The target was the Arm DNA-binding domain-containing protein from Steroidobacter sp.

Target sequence: MPLTNIQVEKAKPRDKHWKLFDEKGLYLLVSKDGHKWWRLKYRFGGRSDGKPGKAEKVLALGVFPEVSLKRAREKRDEARRLLADHIDPST

Starting nanobody, numbered sequentially along the chain: QVQLVETGGGLVQPGGSLRLSCTASGFTVSGKIMTWYRQAPGKQRELVAVITSKNGKTNYTDSVRGRFTISRDNTKNMVYLQMNSLKPEDTAVYYCNVFLGDSWGQGTQVTVSS

Computed backbone of the complex, before any changes:
């Protein structure tokens, strides 16, 4: 299910870093110290370990609350437009 | 502080050419994915062209492919958009930016009219 602003605001630190998922690869990484980082998980290119399939990659999109849920989704969508055009948004 | 200044817009006839320039300050363009966007009246800002940070690969929205060319000059910290075979539908304010950037310049107006 997609995130709500309340879920993002109320997310609390745990013993380890943990992830709170939105849609289309966007998630909030909640640190042990309570920092909240927006990340986009995506696949692109070949794997460096020689295994078949595309490499899994992560793009940093900013820090909550400076970057809101709405703005994080906009950044995800911009990055996904580059991916649709076969451009790695991390490079 | 990040600043982007777009220049080179103007009024041209259909079939004409313009070269837009983008001067960046507060960061270096060589390490960034750089983009051109445009916004026509009453429409949302749309991505036009992109140039990658490392290998300099370019890509374009379908409506401008083959007519527009993005390039950059890392020594001058500038990005360019060469626009050929201009059409009335290319009329818009053009903006450059770093990919995912939140700082925008004033843009430069391109008007294609007979």
């Amino acid at each position: 299910m997609p995130l709500t602003n309340i879920q993002v605001e109320k997310a609390k630190p745990r013993d380890k870093h943990w992830k709170l998922f939105d849609e289309k690869g966007l998630y909030l990484l909640v640190s042990k110290d309570g920092h909240k980082w927006w990340r986009l998980k995506y696949r692109f290119g070949g794997r460096s370990d020689g295994k078949p399939g595309k490499a899994e990659k992560v793009l940093a999109l900013g820090v909550f609350p400076e970057v809101s849920l709405k703005r994080a989704r906009e950044k995800r969508d911009e990055a996904r437009r580059l991916l649709a055009d076969h451009i790695d948004p991390s490079t | 502080q990040v600043q982007l200044v777009e220049t080179g817009g103007g009024l041209v006839q259909p079939g004409g050419s313009l070269r837009l320039s983008c001067t960046a300050s507060g960061f270096t363009v060589s390490g960034k994915i750089m983009t051109w966007y445009r916004q026509a009246p009453g429409k949302q800002r749309e991505l036009v062209a992109v140039i990658t940070s490392k290998n300099g690969k370019t890509n374009y929205t379908d409506s401008v492919r083959g007519r527009f060319t993005i390039s950059r000059d890392n020594t001058k910290n500038m990005v360019y958009l060469q626009m050929n075979s201009l059409k009335p539908e290319d009329t818009a304010v053009y903006y450059c930016n770093v990919f995912l950037g939140d700082s925008w310049g004033q843009g430069t107006q391109v008007t294609v009219s007979s």

All structures here were computed, and every effect on binding is an estimate drawn from them that has not been tested in the lab.

The first step, F99D in CDR3, was predicted to impair binding severely. The binder's Phe99 had rested against the target's helical residues Glu78, Ala79 and Leu82, as well as Pro89 in a loop. With aspartate there, no reliable binding pose emerged. A likely explanation is that the edit removed a broad nonpolar surface and also put a negative charge beside Glu78. The starting design remained the incumbent.

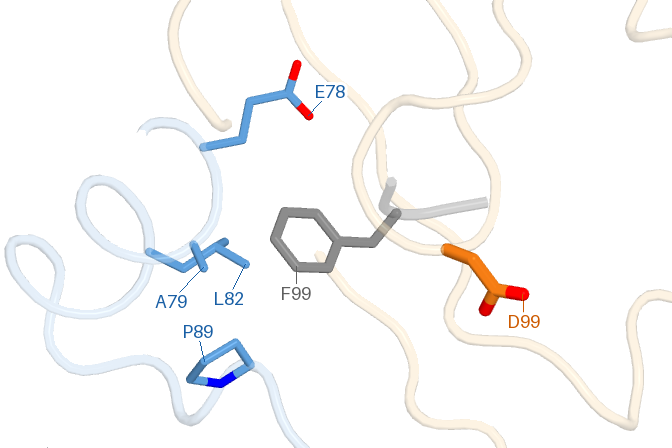
F99D with target Glu78, Ala79, Leu82 and Pro89, showing the old side chain in gray, the new one in orange and target residues in blue. The close-ups each come from a single predicted structure, whose polar contacts are dashed; the description keeps to bonds found in a majority of the models.

F99I was also predicted to be damaging, though less drastically. Isoleucine kept the position hydrophobic, yet this variant could not be placed on the target with confidence either. That suggested greasiness alone was insufficient: a shorter, branched side chain probably could not span the gap from the target's helix to Pro89 as the flat ring did.

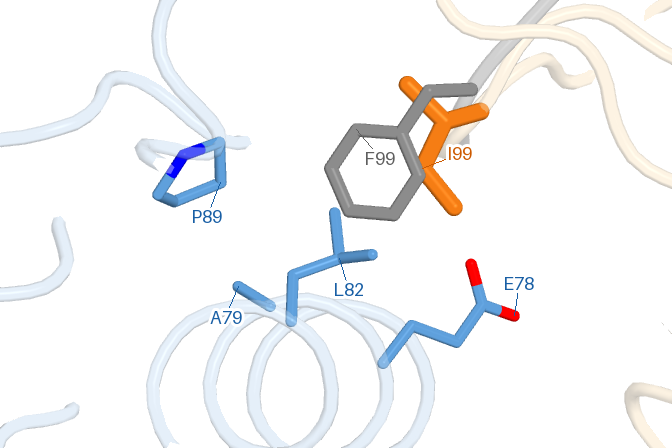
F99I shown with the target's Glu78, Ala79, Leu82 and Pro89.

In CDR2, N59G was predicted to be tolerated, with no real change in binding. Asn59 had leaned on the target's Asp85 and Ile87, which glycine only grazed. Meanwhile, the binder's Ile33 picked up target Leu82, and its Thr52 and Lys57 both reached Ile87. These new contacts may have made up for the missing side chain, but with no net gain the edit was not kept.

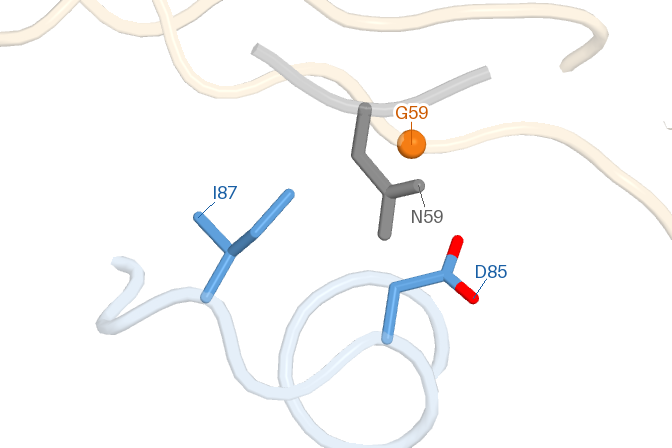
N59G beside target residues Asp85 and Ile87.

Back in CDR3, L100A was expected to reduce affinity. Leu100 had lain against the target's Lys75 and Glu78 while its backbone hydrogen-bonded to Lys75. Alanine could in principle make the same backbone bond, but the variant had no dependable pose. The leucine side chain therefore seemed to matter in its own right, perhaps by covering the nonpolar stems of those charged residues.

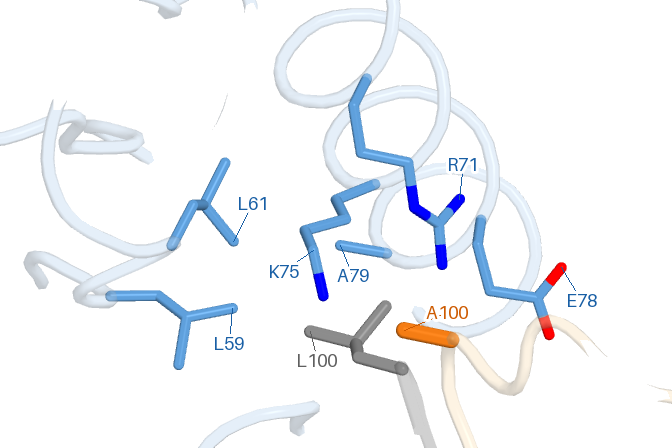
L100A with the target's Leu59, Leu61, Arg71, Lys75, Glu78 and Ala79.

G101R, one position along, was predicted to improve binding and became the incumbent. Both glycine and arginine made only glancing contact with target Arg71, so no new direct interaction accounted for the result. Elsewhere, the binder's Thr52 gained contact with target Ile87, while Leu100 lost contact with target Glu78. Replacing a flexible glycine may have restrained CDR3, although the contacts did not establish that.

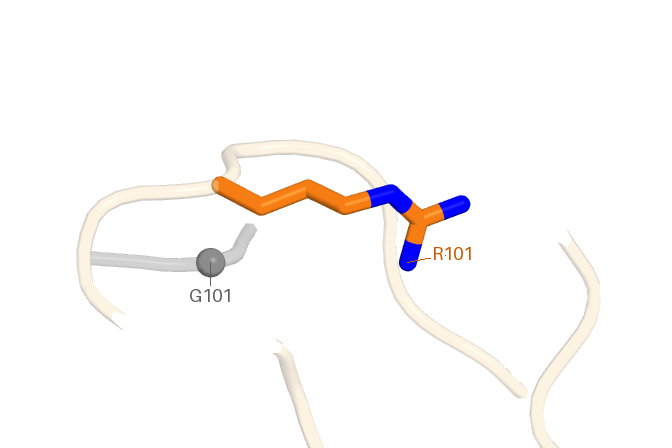
G101R, with no target residue near enough to be drawn.

T58K was predicted to leave binding essentially unchanged. Neither threonine nor lysine at this CDR2 position kept up any contact with the target, so the added length and positive charge apparently had nothing to engage. The incumbent stayed as it was.

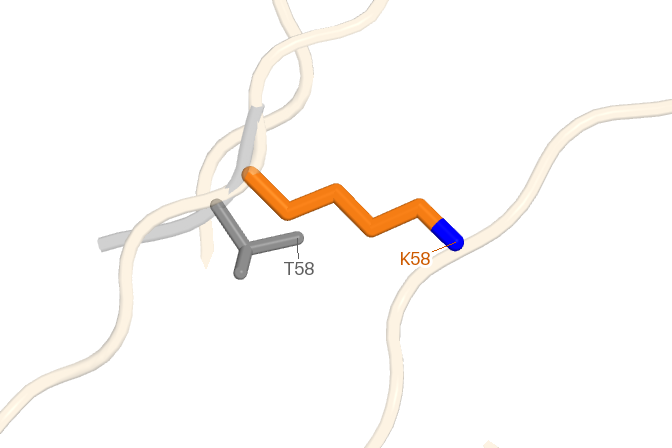
T58K, with no target residue close enough to appear.

The CDR1 edit G31P was likewise predicted to be neutral. Glycine and proline each just brushed the target's Thr91. The binder's framework residue Leu47 gained contact with target Glu78, and its Asn59 lost contact with target Asp85. This marginal position seemed able to take a much stiffer residue without benefit or cost, and Gly31 was retained.

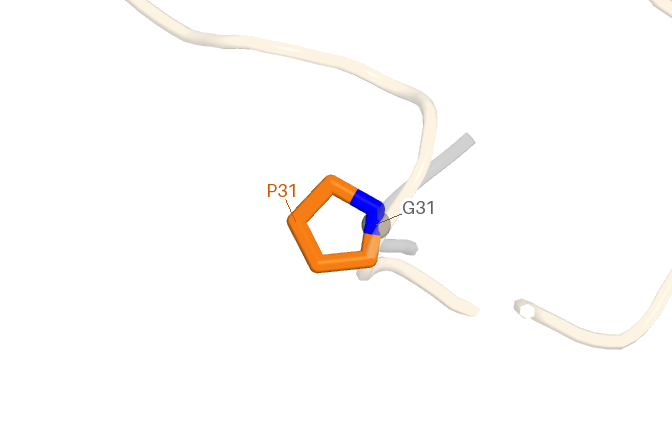
G31P, for which no target residue lies within drawing range.

Binding was predicted to be impaired by V50I in CDR2. Isoleucine sat against the target's Leu82 just as valine had, but the surroundings changed. The binder's Leu100 regained target Glu78, while Tyr37 lost Glu78 and Thr52 lost target Ile87. Valine probably filled the available space already, so that even one more carbon nudged the neighboring surfaces apart.

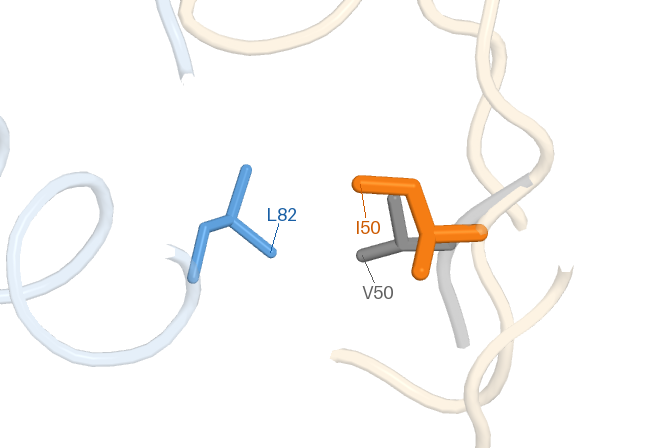
V50I next to the target's Leu82.

K32T was expected to have little effect on affinity. Lys32 in CDR1 had only skimmed the target's Thr91, and threonine made no lasting contact at all. The lysine's reach and charge seemed to be contributing little, and the edit was not carried forward.

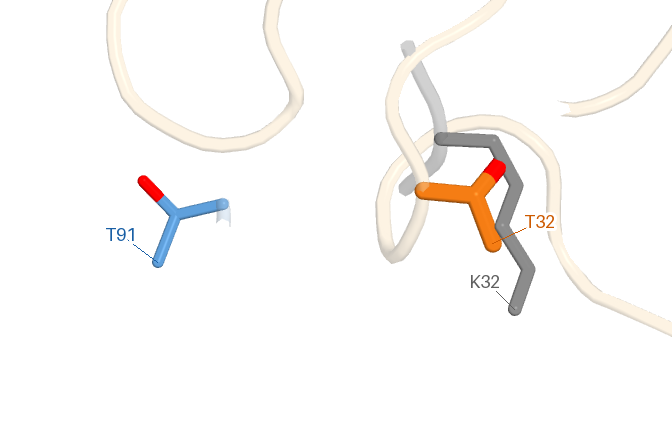
K32T shown with target Thr91.

The next step, G31S, was predicted to be tolerated without offering a gain. Serine gave up the faint contact that glycine had with target Thr91 and found no partner for its hydroxyl. Together with the proline result, this suggested that binder position 31 lay outside the working part of the interface.

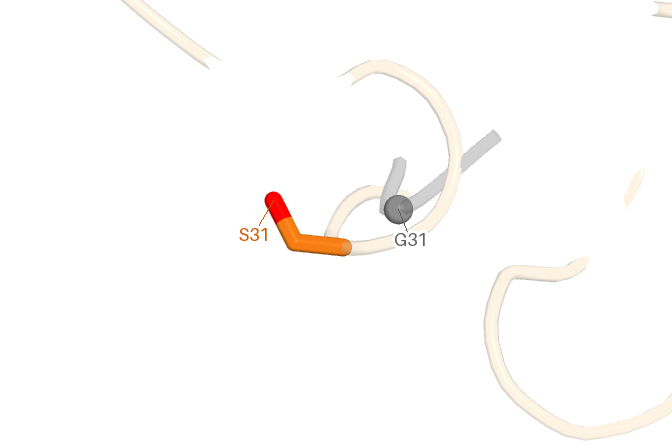
G31S, with no target residue near enough to show.

L100Q was predicted to be damaging. In the incumbent, Leu100 touched both Lys75 and the target's strand residue Leu59, and it still made its backbone hydrogen bond to Lys75. Glutamine preserved that bond and the packing on Lys75, and even added a hydrogen bond to the Lys75 backbone, but it lost Leu59. The extra polar interaction apparently could not repay the loss of leucine-to-leucine packing.

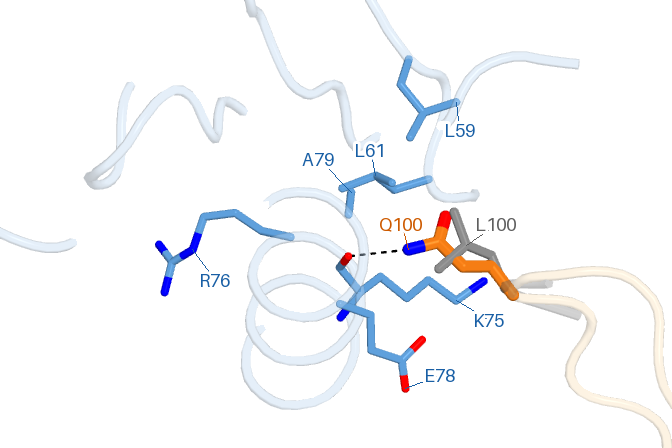
L100Q among the target's Leu59, Leu61, Lys75, Arg76, Glu78 and Ala79.

T52S in CDR2 was predicted to improve binding greatly, and it joined G101R in the incumbent. Locally it removed contact, since threonine had pressed on the target's Ile87 and serine hardly reached it. The gains came elsewhere on the binder: Lys57 hydrogen-bonded to the backbone of target His86, Asn59 hydrogen-bonded to target Arg81, and Leu47 settled against target Glu78, although Asn59 stopped packing on Asp85. Losing one methyl group plausibly let this face of the nanobody seat itself better, so that the neighbors collected the benefit.

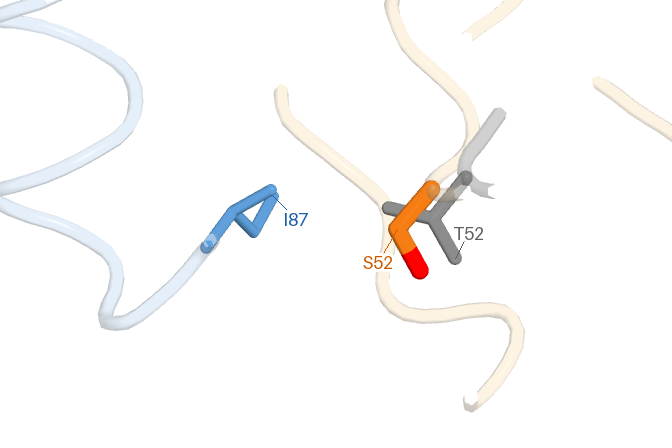
T52S beside the target's Ile87.

F99Y was expected to reduce affinity. Tyrosine kept phenylalanine's contacts with target Glu78, Ala79, Leu82 and Pro89 and added a hydrogen bond to the backbone of Ala79, so the contacts alone did not explain the decline. One possibility is that the hydroxyl was a tight fit at the ring's tip, or that burying it cost more than the bond returned. Phe99 stayed.

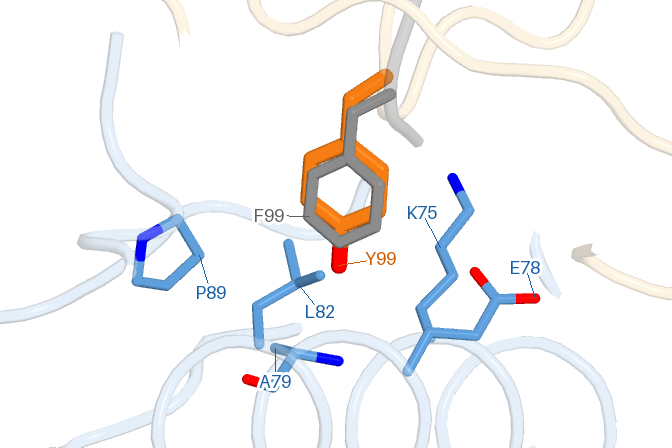
F99Y with the target's Lys75, Glu78, Ala79, Leu82 and Pro89.

No appreciable change in binding was predicted for K32H. Histidine, like lysine, made only a passing contact with target Thr91. As with the earlier threonine, a quite different side chain made little difference at this peripheral position, and the incumbent was left alone.

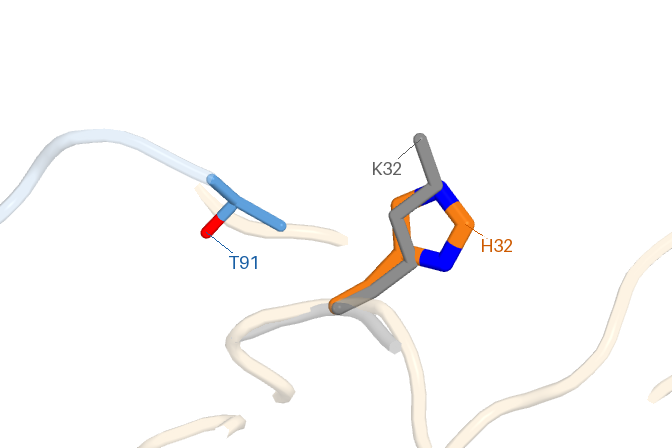
K32H near target Thr91.

N59A was predicted to impair binding. By this point the binder's Asn59 was hydrogen-bonding to the target's Arg81 and Asp85 and lying against Arg81 and Leu82, whereas alanine merely touched Asp85. The framework suffered too: Tyr37 and Leu47 both lost target Glu78, and the Leu47 backbone lost its hydrogen bond to Arg81. New contacts from the binder's Ile33 to Leu82 and Leu100 to Glu78 evidently fell short of compensating.

Glycine had been tolerated at this position, but that was before G101R and T52S, when Asn59 only packed against the target. The asparagine seemed to have become valuable once its amide had hydrogen-bonding partners, although the two steps differed in both substitution and background.

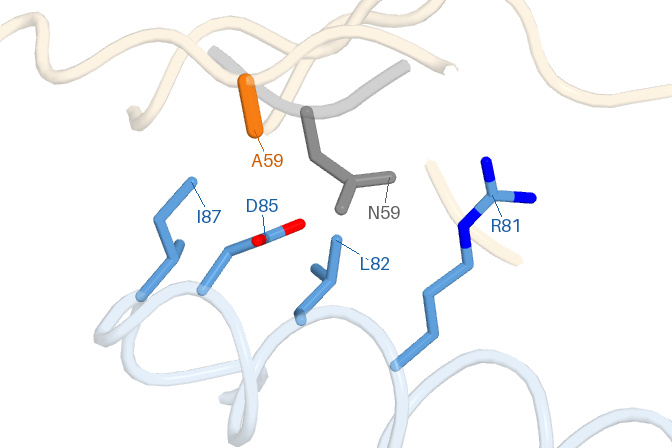
N59A with target residues Arg81, Leu82, Asp85 and Ile87.

F99D was then tried on the incumbent carrying G101R and T52S, and it was again predicted to be highly damaging. Phenylalanine's contacts with target Glu78, Ala79, Leu82 and Pro89 gave way to a complex with no trustworthy pose. The gains around CDR2 apparently could not make up for a small, charged residue at this largely nonpolar site.

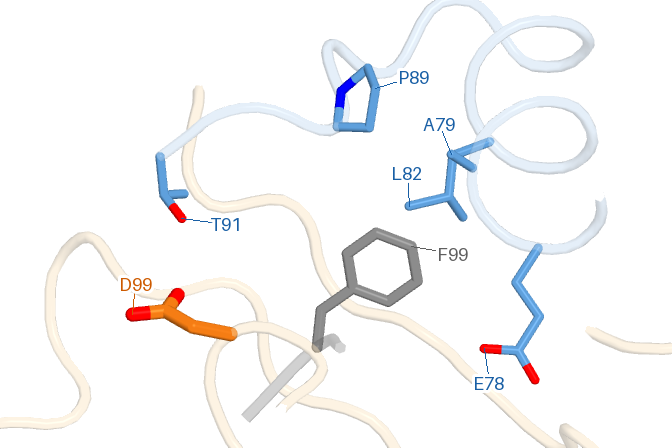
F99D laid onto the earlier design's pose, with the target's Glu78, Ala79, Leu82, Pro89 and Thr91.

F99W was predicted to be tolerated, leaving binding about where it had been. Tryptophan maintained the packing on target Glu78, Ala79, Leu82 and Pro89 and added a hydrogen bond to the Pro89 backbone. The site could thus accommodate a larger aromatic, which suggested that tyrosine's trouble lay in where its hydroxyl sat more than in overall bulk. With no advantage from the bigger ring, Phe99 was retained.

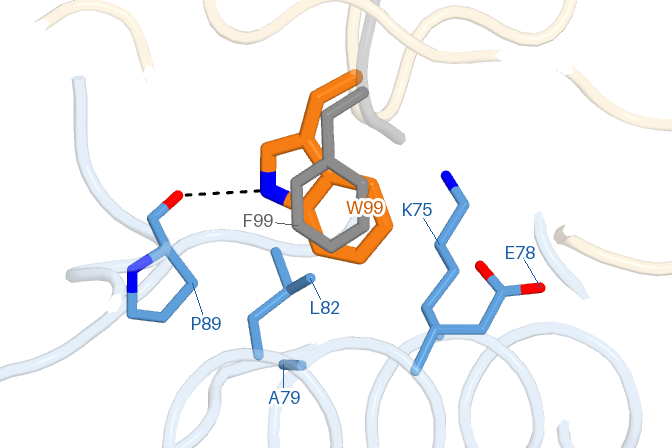
F99W among the target's Lys75, Glu78, Ala79, Leu82 and Pro89.

I33H in CDR1 was expected to enhance affinity and was adopted into the incumbent. Ile33 had rested on the target's Pro89 and Thr91. Histidine held on to both and added hydrogen bonds to the backbones of Asp88 and Ser90. Loops often leave backbone groups available for bonding, and the imidazole probably suited this one because it could offer ring nitrogens to those groups while still providing a flat surface for packing.

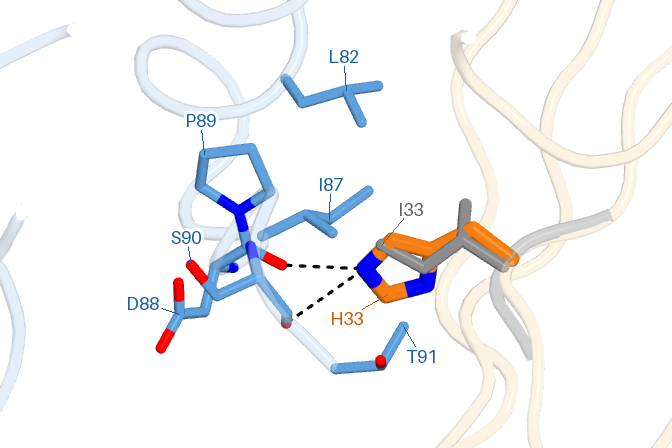
I33H with the target's Leu82, Ile87, Asp88, Pro89, Ser90 and Thr91.

L100T was predicted to impair binding severely. Threonine kept the backbone hydrogen bond to target Lys75 but lost leucine's packing on both Lys75 and Leu59. Read alongside alanine and glutamine, this suggested that the position needed both reach and a nonpolar tip, and threonine supplied neither. The edit was discarded.

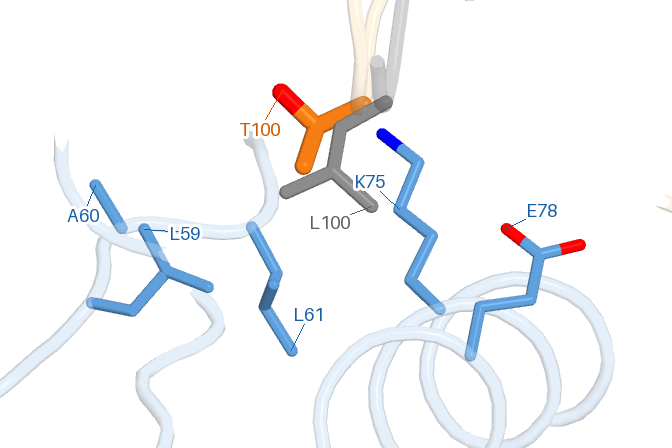
L100T with the target's Leu59, Ala60, Leu61, Lys75 and Glu78.

The best design overall therefore carried G101R, T52S and I33H. It was predicted to bind far better than the starting nanobody, and its interface was modeled with confidence.

Final sequence: QVQLVETGGGLVQPGGSLRLSCTASGFTVSGKHMTWYRQAPGKQRELVAVISSKNGKTNYTDSVRGRFTISRDNTKNMVYLQMNSLKPEDTAVYYCNVFLRDSWGQGTQVTVSS

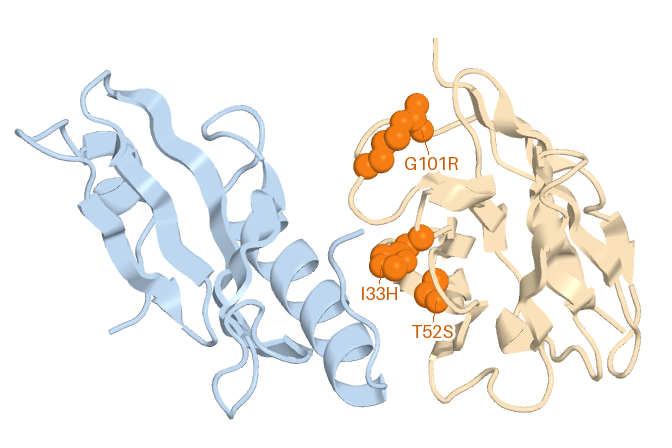
The final complex, with the target in pale blue, the binder in pale orange and side chains that differ from the start as orange spheres.

For this target, the predictions favored a nonpolar core ringed by well-placed polar contacts. The core needed an aromatic at binder position 99 to cover the target's Glu78, Ala79, Leu82 and Pro89, with phenylalanine and tryptophan serving about equally. Leucine was preferred at 100, against target Leu59 and Lys75, and valine at 50, against target Leu82.

Around that core, the models favored histidine at binder position 33 for the backbone of target Asp88 and Ser90, asparagine at 59 for target Arg81 and Asp85, and a small serine at 52, which seemed to let the binder's Lys57 reach the backbone of target His86. Arginine was favored over glycine at 101 for reasons that remained unclear. The binder's Asp102 formed salt bridges with target Arg71 and Lys75, and its framework residues Tyr37 and Leu47 engaged Glu78, with Leu47 also meeting Arg81. Those residues and Lys57 were never edited, so their importance rested on contacts alone.

The predictions argued against aspartate, isoleucine or tyrosine at binder position 99, shorter or polar residues at 100, extra bulk at 50, and removing the amide at 59 once it had partners. The edits tried at 31, 32 and 58 made little difference. An added hydrogen bond was no guarantee of a predicted gain, and it appeared to help most at the target's loop, where His33 made new bonds without giving up any packing.